Nanobody variants against the bacterial adaptor protein ClpS

The target is a bacterial ClpS core domain-containing protein: MARIADSLPSIIERPDEQVQDSSHGEGWMVTVYNNETNTYDEVILILMIATHCNAEEAYIETWEIDHLGKSVVHRASQETCQEVASVIATIGIQVEVSQEWAD

The starting nanobody, numbered sequentially along its chain, is: EVQLVESGGGLVQPGRSLTLSCAASGSGSTLYSAGWYRQAPGKQRELVAAIYVFITEYADSVKGRFTISRDNAKNSIYLQMNSLRPEDTALYYCARWMLRGGRYDYWGQGTQVTVSS

A model of the two together, with the target as the first chain:
């Protein structure tokens, strides 16, 4: 889905202006797992820091971790996913970097 | 240990306003993600308003009339209740969220709001 209204005529291909909905070209993902020790606050804030998402996206991912047991919070190259995972891990939550199409 | 203390309830006439407060204290207490619930006699407890860092959510029955806010310096959340109606009569509680283990970390004694003419 593309946003046209608020960026004025910004049909320009720029990485910092793209909505990251899904990306299959990179092939790697970061998955975060539920636990009994972190607060919602900790998870929401670290996801915003690590993946540069907004608070609404971070809340949705945190909800998925809580209610579904896990959430895929980022998709990118292996190197980028490893960097994201290292930041998320600082709050003591289990995080995994894996290939999206490992079959 | 976190303690949550609600205050600000009272008896008011329909159409008037009240502000509820919830203060958190104790080691490790934060209220970035927290909310207000209410329970009327004979009814189940319902979520009224929630704040998740920067996102707010409201029950449909209170949208446009109630506003949740947070003051980090005072480690407190507030519920501004405008245009109060008799159906808002309830015991109001604050709570904060944990990952797994339930959505509610702690419930105080609550603060009573009674709206009647």
């Amino acid at each position: 889905m593309a946003r046209i209204a608020d960026s004025l005529p910004s049909i320009i291909e720029r990485p910092d202006e793209q909505v990251q909905d899904s990306s299959h070209g990179e092939g790697w993902m970061v998955t975060v797992y539920n636990n009994e020790t972190n607060t919602y606050d900790e998870v929401i804030l670290i996801l915003m820091i690590a993946t540069h998402c907004n608070a609404e996206e971070a809340y949705i991912e945190t909800w998925e971790i809580d209610h579904l047991g896990k959430s895929v919070v980022h998709r990118a190259s292996q190197e980028t996913c490893q960097e994201v995972a290292s930041v998320i891990a600082t709050i003591g939550i289990q995080v995994e970097v894996s290939q999206e199409w490992a079959d | 240990e976190v303690q949550l203390v609600e205050s600000g309830g009272g008896l008011v006439q329909p159409g008037r306003s009240l502000t509820l407060s919830c203060a958190a204290s104790g080691s490790g207490s934060t209220l970035y993600s927290a909310g207000w619930y209410r329970q009327a006699p004979g009814k189940q407890r319902e979520l009224v308003a929630a704040i998740y860092v920067f996102i707010t959510e409201y029950a449909d029955s209170v949208k446009g009339r109630f506003t949740i806010s947070r003051d980090n310096a005072k480690n407190s959340i507030y519920l501004q209740m405008n245009s109060l109606r008799p159906e808002d009569t309830a015991l109001y509680y604050c709570a904060r969220w944990m990952l797994r283990g339930g959505r509610y970390d702690y419930w105080g004694q609550g603060t009573q709001v009674t709206v009647s003419s």

Every structure and every effect of an edit described here is inferred from computational prediction, not measured.

The first variant is Leu99Arg + Arg100Thr, in the binder's CDR3 loop. Leu99 lies against target Asn34, Asn38, Tyr40, Val43 and Ile65 and pairs backbones with Asn38. Arg100 touches target Asn34 and Glu36, and its backbone hydrogen-bonds to Asp66. Do these edits do anything to binding at all? Yes, they are predicted to weaken it. No reliable pose emerges, perhaps because a charge sits poorly in leucine's partly nonpolar site. The starting design remains the parent, the best so far and the base for further edits.

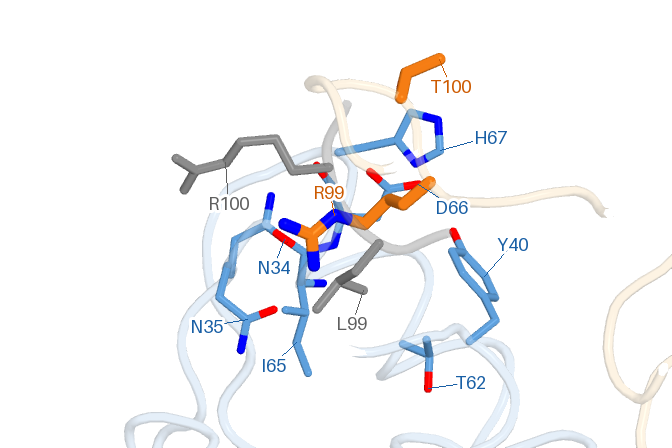
Leu99Arg + Arg100Thr on the parent's pose, with old side chains gray, new ones orange and target residues, including Tyr40 and Asp66, blue. These views use one predicted model apiece and draw its polar contacts as dashes; some don't hold up in repeat predictions, and the text doesn't count them.

In Tyr52Trp + Arg103Thr, the old CDR2 tyrosine rests on target Tyr59, while the CDR3 arginine has no steady partner. What happens to the predicted strength of the complex? Nothing notable, so the parent stays. Trp52 still rests on Tyr59 and Thr103 remains free, suggesting that either ring serves.

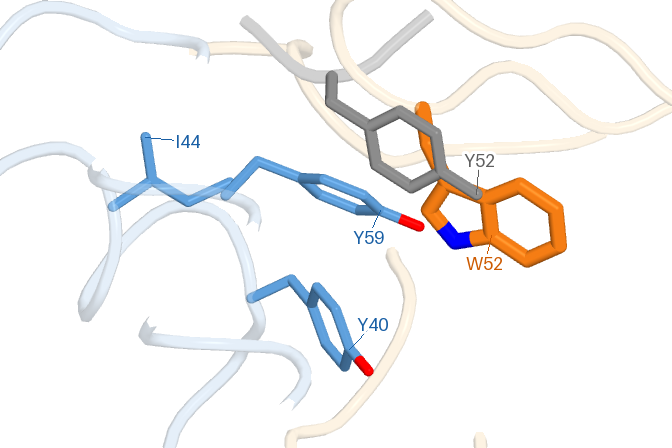
Tyr52Trp with target Tyr40, Ile44 and Tyr59.

Leu99Phe + Arg100His replaces the residues by target Tyr40 and Glu36 with rings. Does it bring stronger binding than the parent's? No, predicted binding weakens. The binder cannot be placed with confidence; possibly the leucine site needs a particular shape as well as nonpolar character.

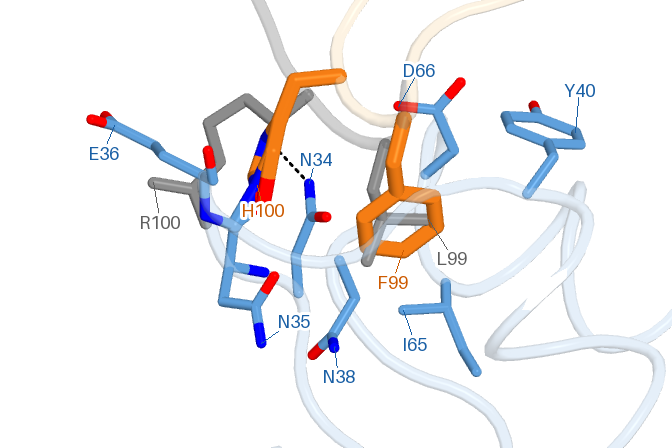
Leu99Phe + Arg100His with target Asn34, Glu36, Tyr40 and Asp66.

Tyr52Arg + Leu99Ile alters the ring on target Tyr59 and the leucine on target Tyr40 and Val43. Would you expect affinity to go up or down? Down, by prediction, with the pose left uncertain. Isoleucine's earlier branching may fit badly, but the new arginine could equally be responsible.

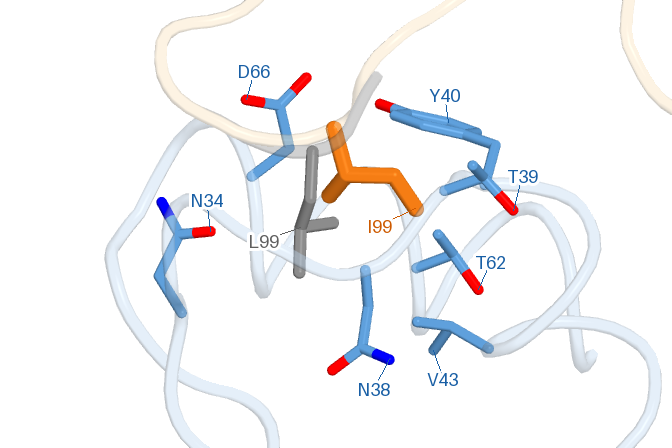
Leu99Ile on the parent's pose, with target Asn38, Tyr40 and Val43.

Leu99Arg + Arg100Tyr again changes the pair that shares target Asn34. Does it make a better binder? No, a worse one is predicted, with no dependable pose. Arginine at 99 has now fared poorly beside different neighbors, which casts suspicion on it, though both variants also lose Arg100.

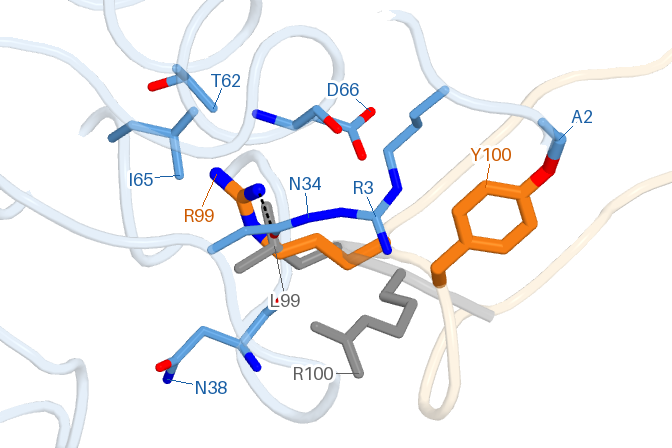
Leu99Arg + Arg100Tyr with target Arg3, Asn34, Asn38 and Asp66.

Phe54Leu + Arg100Asn replaces a CDR2 ring touching target Ala55 and the arginine along target Asn34 and Glu36. What is the predicted consequence for binding? Decline. No trustworthy contacts remain to explain it or to separate the edits.

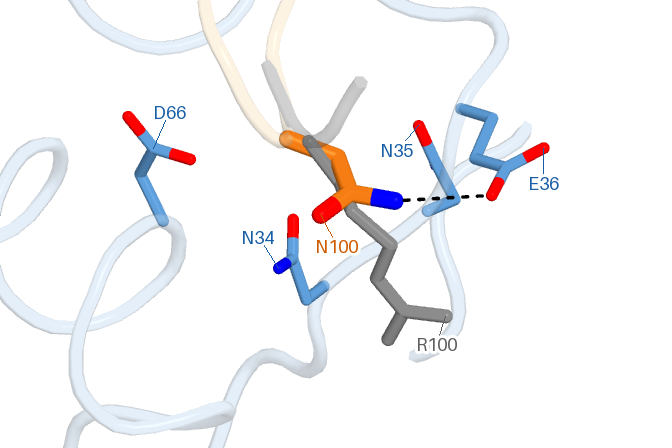
Arg100Asn with target Asn34, Asn35, Glu36 and Asp66.

Trp97Ile + Leu99His changes CDR3 residues that both lean on target Tyr40. Does this affect binding at all? Yes, it is predicted to weaken it. The pose is unresolved, and a smaller residue at 97 with a more polar one at 99 may cover that tyrosine less well.

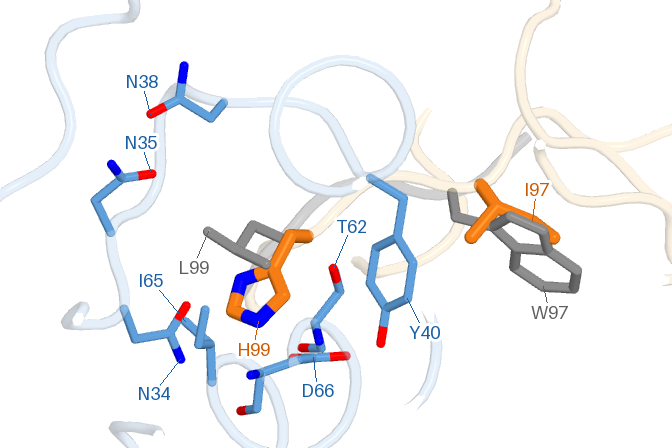
Trp97Ile + Leu99His on the parent's pose, with target Asn38, Tyr40 and Ile65.

Ser33Asp edits a CDR1 serine that hydrogen-bonds to target Asp41 through both side chain and backbone. What does it do to the complex? It weakens it in the prediction, leaving no convincing pose. Repulsion between neighboring carboxylates is the likely reason.

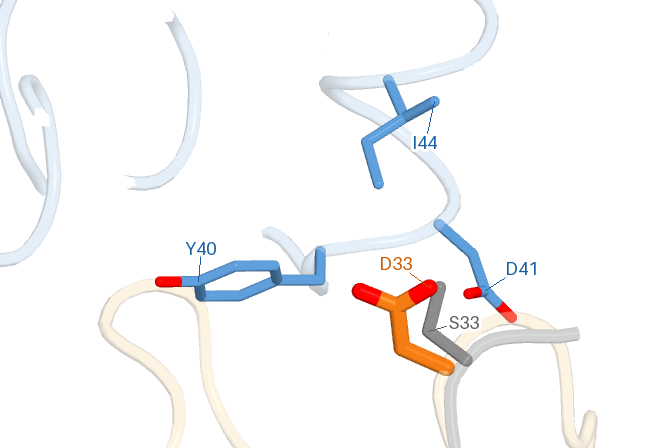
Ser33Asp on the parent's pose, with target Tyr40, Asp41 and Ile44.

Ser33Val replaces that same serine, with its hydroxyl bond to target Asp41, by a nonpolar residue. Does stronger binding result? Yes, far stronger binding is predicted, and this variant becomes the parent. Val33 keeps the backbone bond to Asp41 and nestles against target Tyr40 and Tyr59. The pose shifts, and binder Leu99 loses touch with target Asn34 and Ile65. Filling the space by the tyrosines appears to be worth more than the hydroxyl bond.

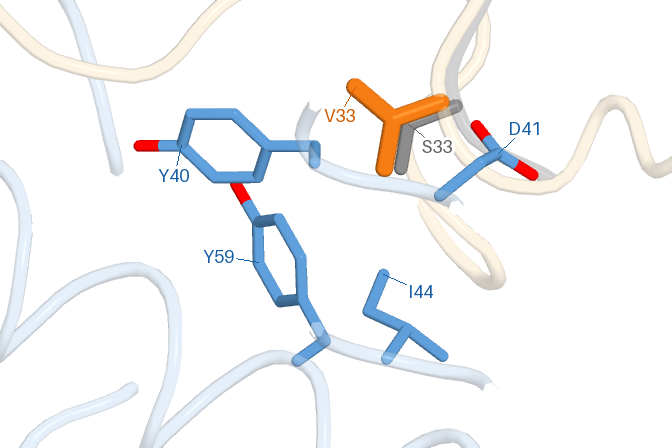
Ser33Val with target Tyr40, Asp41, Ile44 and Tyr59, the old binder laid onto the new pose.

Next comes Tyr52Glu + Ile55Tyr, in CDR2. In this parent, Tyr52 touches target Ile4 and Tyr59, and Ile55 touches target Ile12. Which way would you say affinity moves? Up, the prediction says, and both edits are carried forward. Glu52 keeps the old contacts, Tyr55 meets target Pro9, and both hydrogen-bond to Tyr59, while binder Val53 moves from target Ala55 to Glu56. Polar partners for Tyr59 plausibly help, though neither edit can be credited alone.

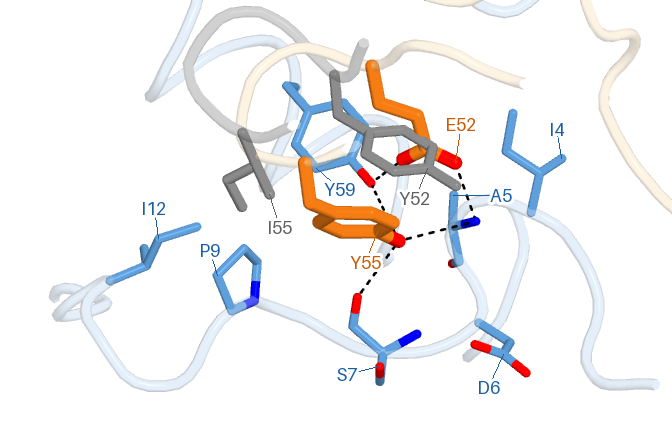
Tyr52Glu + Ile55Tyr with target Ile4, Pro9, Ile12 and Tyr59.

Val53Trp enlarges the CDR2 residue lying on target Glu56 and Tyr59. Is this a better binder? No, it is predicted to be worse. Trp53 additionally reaches target Ala55, but binder Glu52 loses its bond to Tyr59 and binder Phe54 comes away from Glu56 and Tyr59. The bulk seems to displace useful neighbors.

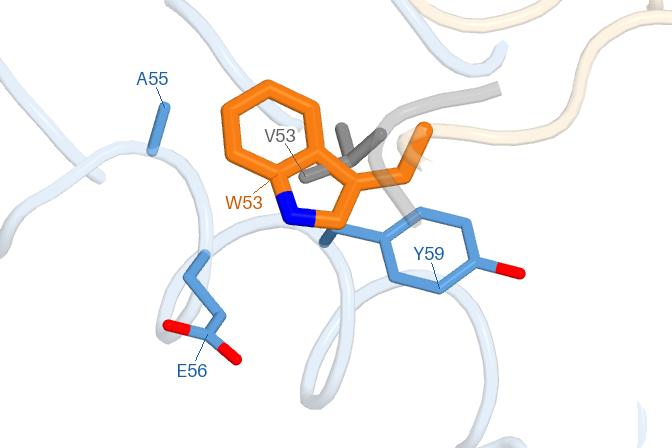
Val53Trp with target Ala55, Glu56 and Tyr59.

Gly28Asp + Thr30Asp changes CDR1, where Gly28 grazes target Leu45 and Thr30 hydrogen-bonds to target Asp41. What word describes the predicted effect on binding? Decline, and a steep one. Asp28 lands near target Glu42, and Asp30 only brushes Asp41 and Leu45. The pose shifts, parting binder Tyr32 from target Ala55 and binder Arg96 from Asp41. This acidic patch probably repels the added acids.

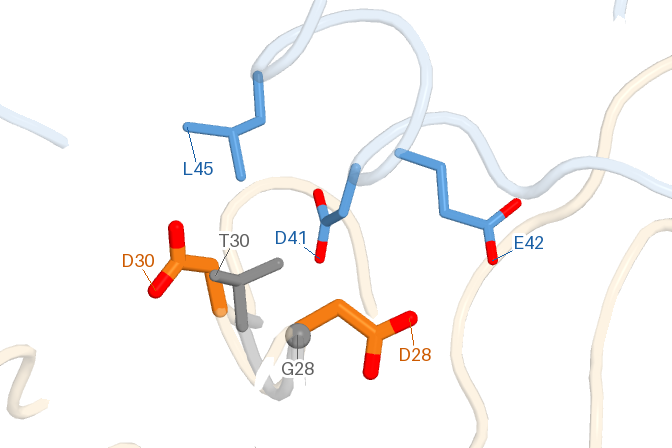
Gly28Asp + Thr30Asp with target Asp41, Glu42 and Leu45, the old binder laid onto the new pose.

Consider Tyr32Val + Met98His. Tyr32 spans target Asp41, Ile44, Met48 and Ala55, with a backbone bond to Asp41, and Met98 follows target Thr37, Asn38 and Thr39. Does binding change at all? Yes, it is predicted to weaken greatly, and no credible pose is found. Valine probably cannot cover the helical surface as tyrosine does, though histidine may share the blame.

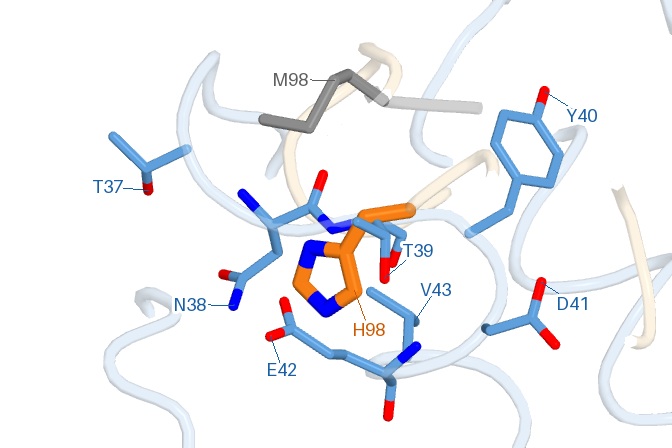
Met98His on the parent's pose, with target Thr37, Asn38 and Thr39.

Trp97Phe + Arg100Ser shrinks two CDR3 residues. Trp97 now pairs backbones with target Tyr40, while Arg100 still touches target Asn34 and Glu36 and bonds through its backbone to Asp66. What does this do to the complex? It strengthens it in the prediction, giving a new parent. Phe97 keeps the backbone pairing and adds contact with target Arg3 and Ile4. Ser100 retains Glu36 and Asp66 and hydrogen-bonds to target Asn34 and the backbone of Asn35. Either smaller side chain, or both, may fit more closely.

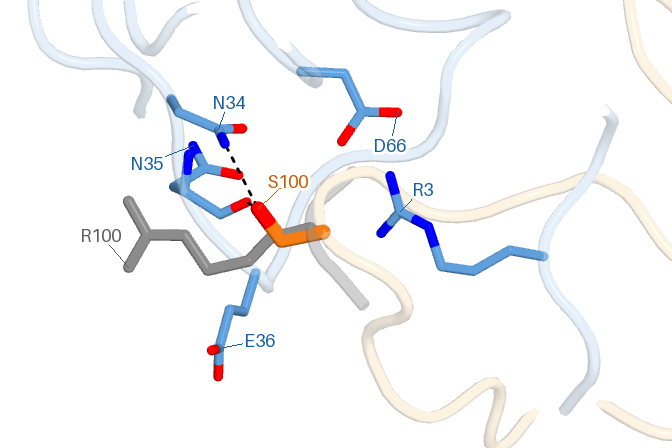
Arg100Ser with target Asn34, Asn35, Glu36 and Asp66.

Thr30Tyr puts a ring where threonine hydrogen-bonds to target Asp41. Does it bind more strongly than the parent? No, predicted binding is far weaker. Tyr30 lies on target Leu45, but the bond to Asp41 is gone, as are binder Leu31's backbone bond to Asp41 and binder Phe54's contact with target Ile12. The new packing apparently cannot repay those losses.

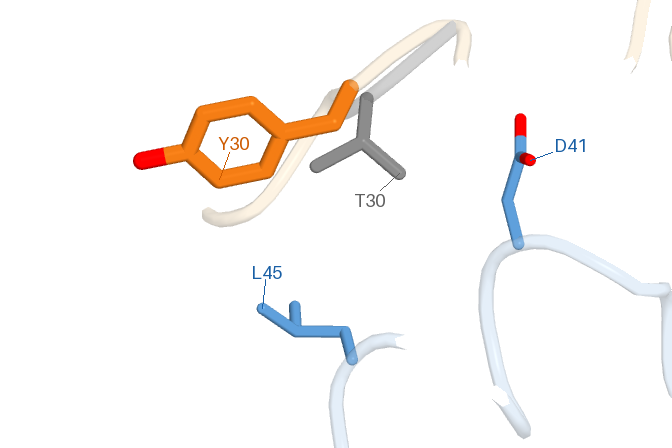
Thr30Tyr with target Asp41 and Leu45.

Leu99Lys edits the leucine now enclosed by target Asn35, Asn38, Tyr40, Val43 and Asp66. Would you guess that affinity rises or falls? It falls sharply in the prediction, and the binder has no settled placement. This edit isolates position 99, and suggests that the site prefers a compact nonpolar group to a positive charge, even with Asp66 nearby.

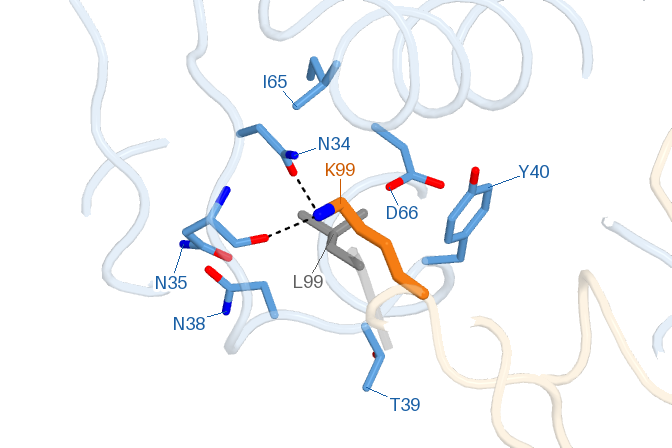
Leu99Lys with target Asn35, Asn38, Tyr40 and Asp66.

Val33Ile + Gly101Trp enlarges the valine against target Tyr40 and Tyr59 and a CDR3 glycine that skims target Arg3. Does that make a better binder? No, a far worse one is predicted. Ile33 adds target Ile44, Trp101 meets target Ala5 and binder Leu99 regains target Asn34. However, the pose shifts, and binder Tyr32, Phe54 and Met98 lose target Ala55, Ile12 and Asn38, respectively. Either enlargement could be levering the loops out of place.

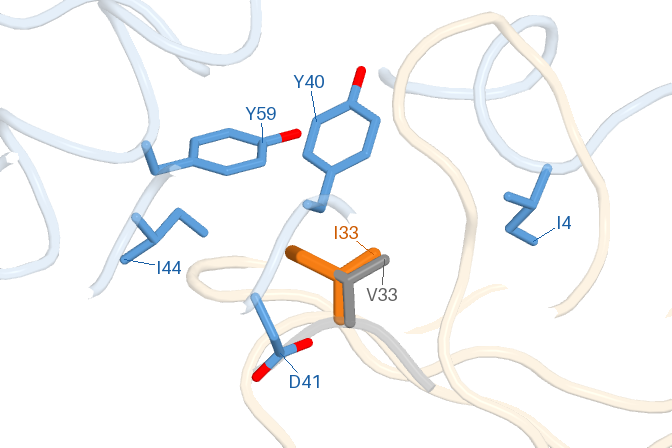
Val33Ile with target Tyr40, Asp41, Ile44 and Tyr59.

Phe97Trp + Gly101Ala alters that glycine and the phenylalanine that touches target Arg3 and Ile4 and pairs with Tyr40. What is predicted for binding? Decline, by a wide margin. The binder adopts a different pose, with Trp97 on target Ile12, its backbone pairing gone, and Ala101 just reaching target Ala5. Earlier parents accommodate tryptophan, so losing glycine's flexibility may matter, but the edits are not separated.

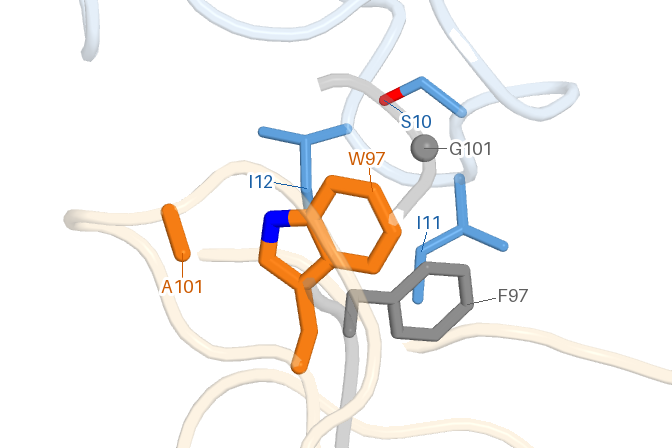
Phe97Trp + Gly101Ala with target Ser10, Ile11 and Ile12, the old binder laid onto the new pose.

Glu52Leu + Leu99Tyr replaces the glutamate that touches target Ile4 and bonds to Tyr59, along with the leucine by target Tyr40 and Val43. Does it do anything to binding? Yes, it is predicted to weaken it severely, leaving the pose in doubt. Leucine cannot make glutamate's hydrogen bond, and tyrosine may be too large at 99.

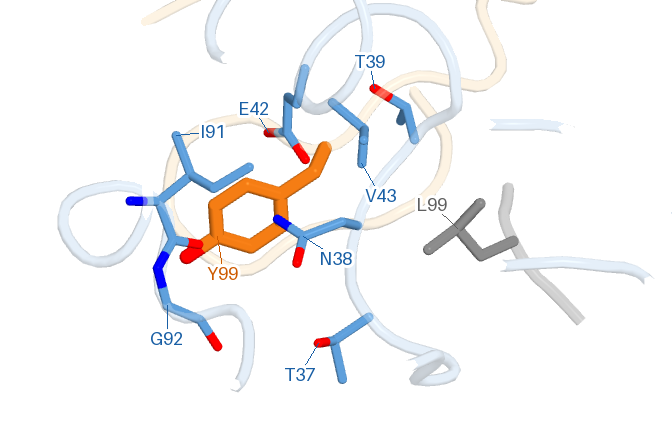
Leu99Tyr on the parent's pose, with target Thr37, Asn38, Thr39 and Val43.

The best design overall carries Ser33Val + Tyr52Glu + Ile55Tyr + Trp97Phe + Arg100Ser and is predicted to bind far better than the start, with a confidently modelled interface: EVQLVESGGGLVQPGRSLTLSCAASGSGSTLYVAGWYRQAPGKQRELVAAIEVFYTEYADSVKGRFTISRDNAKNSIYLQMNSLRPEDTALYYCARFMLSGGRYDYWGQGTQVTVSS

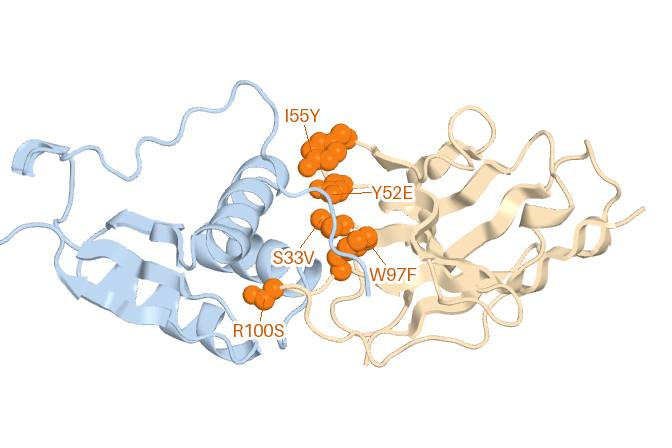
The final complex, with the target pale blue, the binder pale orange and side chains that differ from the start as orange spheres.

What, then, does this target want? In CDR1, the predictions favor neutral hydrogen-bond partners for target Asp41, supplied by Thr30 and the backbone of binder residues 31 to 33. They also favor a small nonpolar valine at 33 against target Tyr40 and Tyr59, with Tyr32 kept across the helical surface.

In CDR2, they favor Glu52 and Tyr55 together. In the final model Glu52 bonds to target Tyr59, while Tyr55 has moved to touch target Ala5 and bond to the backbone of Ser7. A modest valine at 53 seems to leave Phe54 room to pack. In CDR3, they favor Phe97 paired with a small polar Ser100, with Met98 and Gly101 retained. Leucine is preferred at 99, where every variant with a replacement fares worse, although only lysine is tested alone.

The predictions argue against acids near target Asp41 and Glu42, positive charge at binder position 99, and large rings at 30 or 53 that gain a contact at the expense of their neighbors.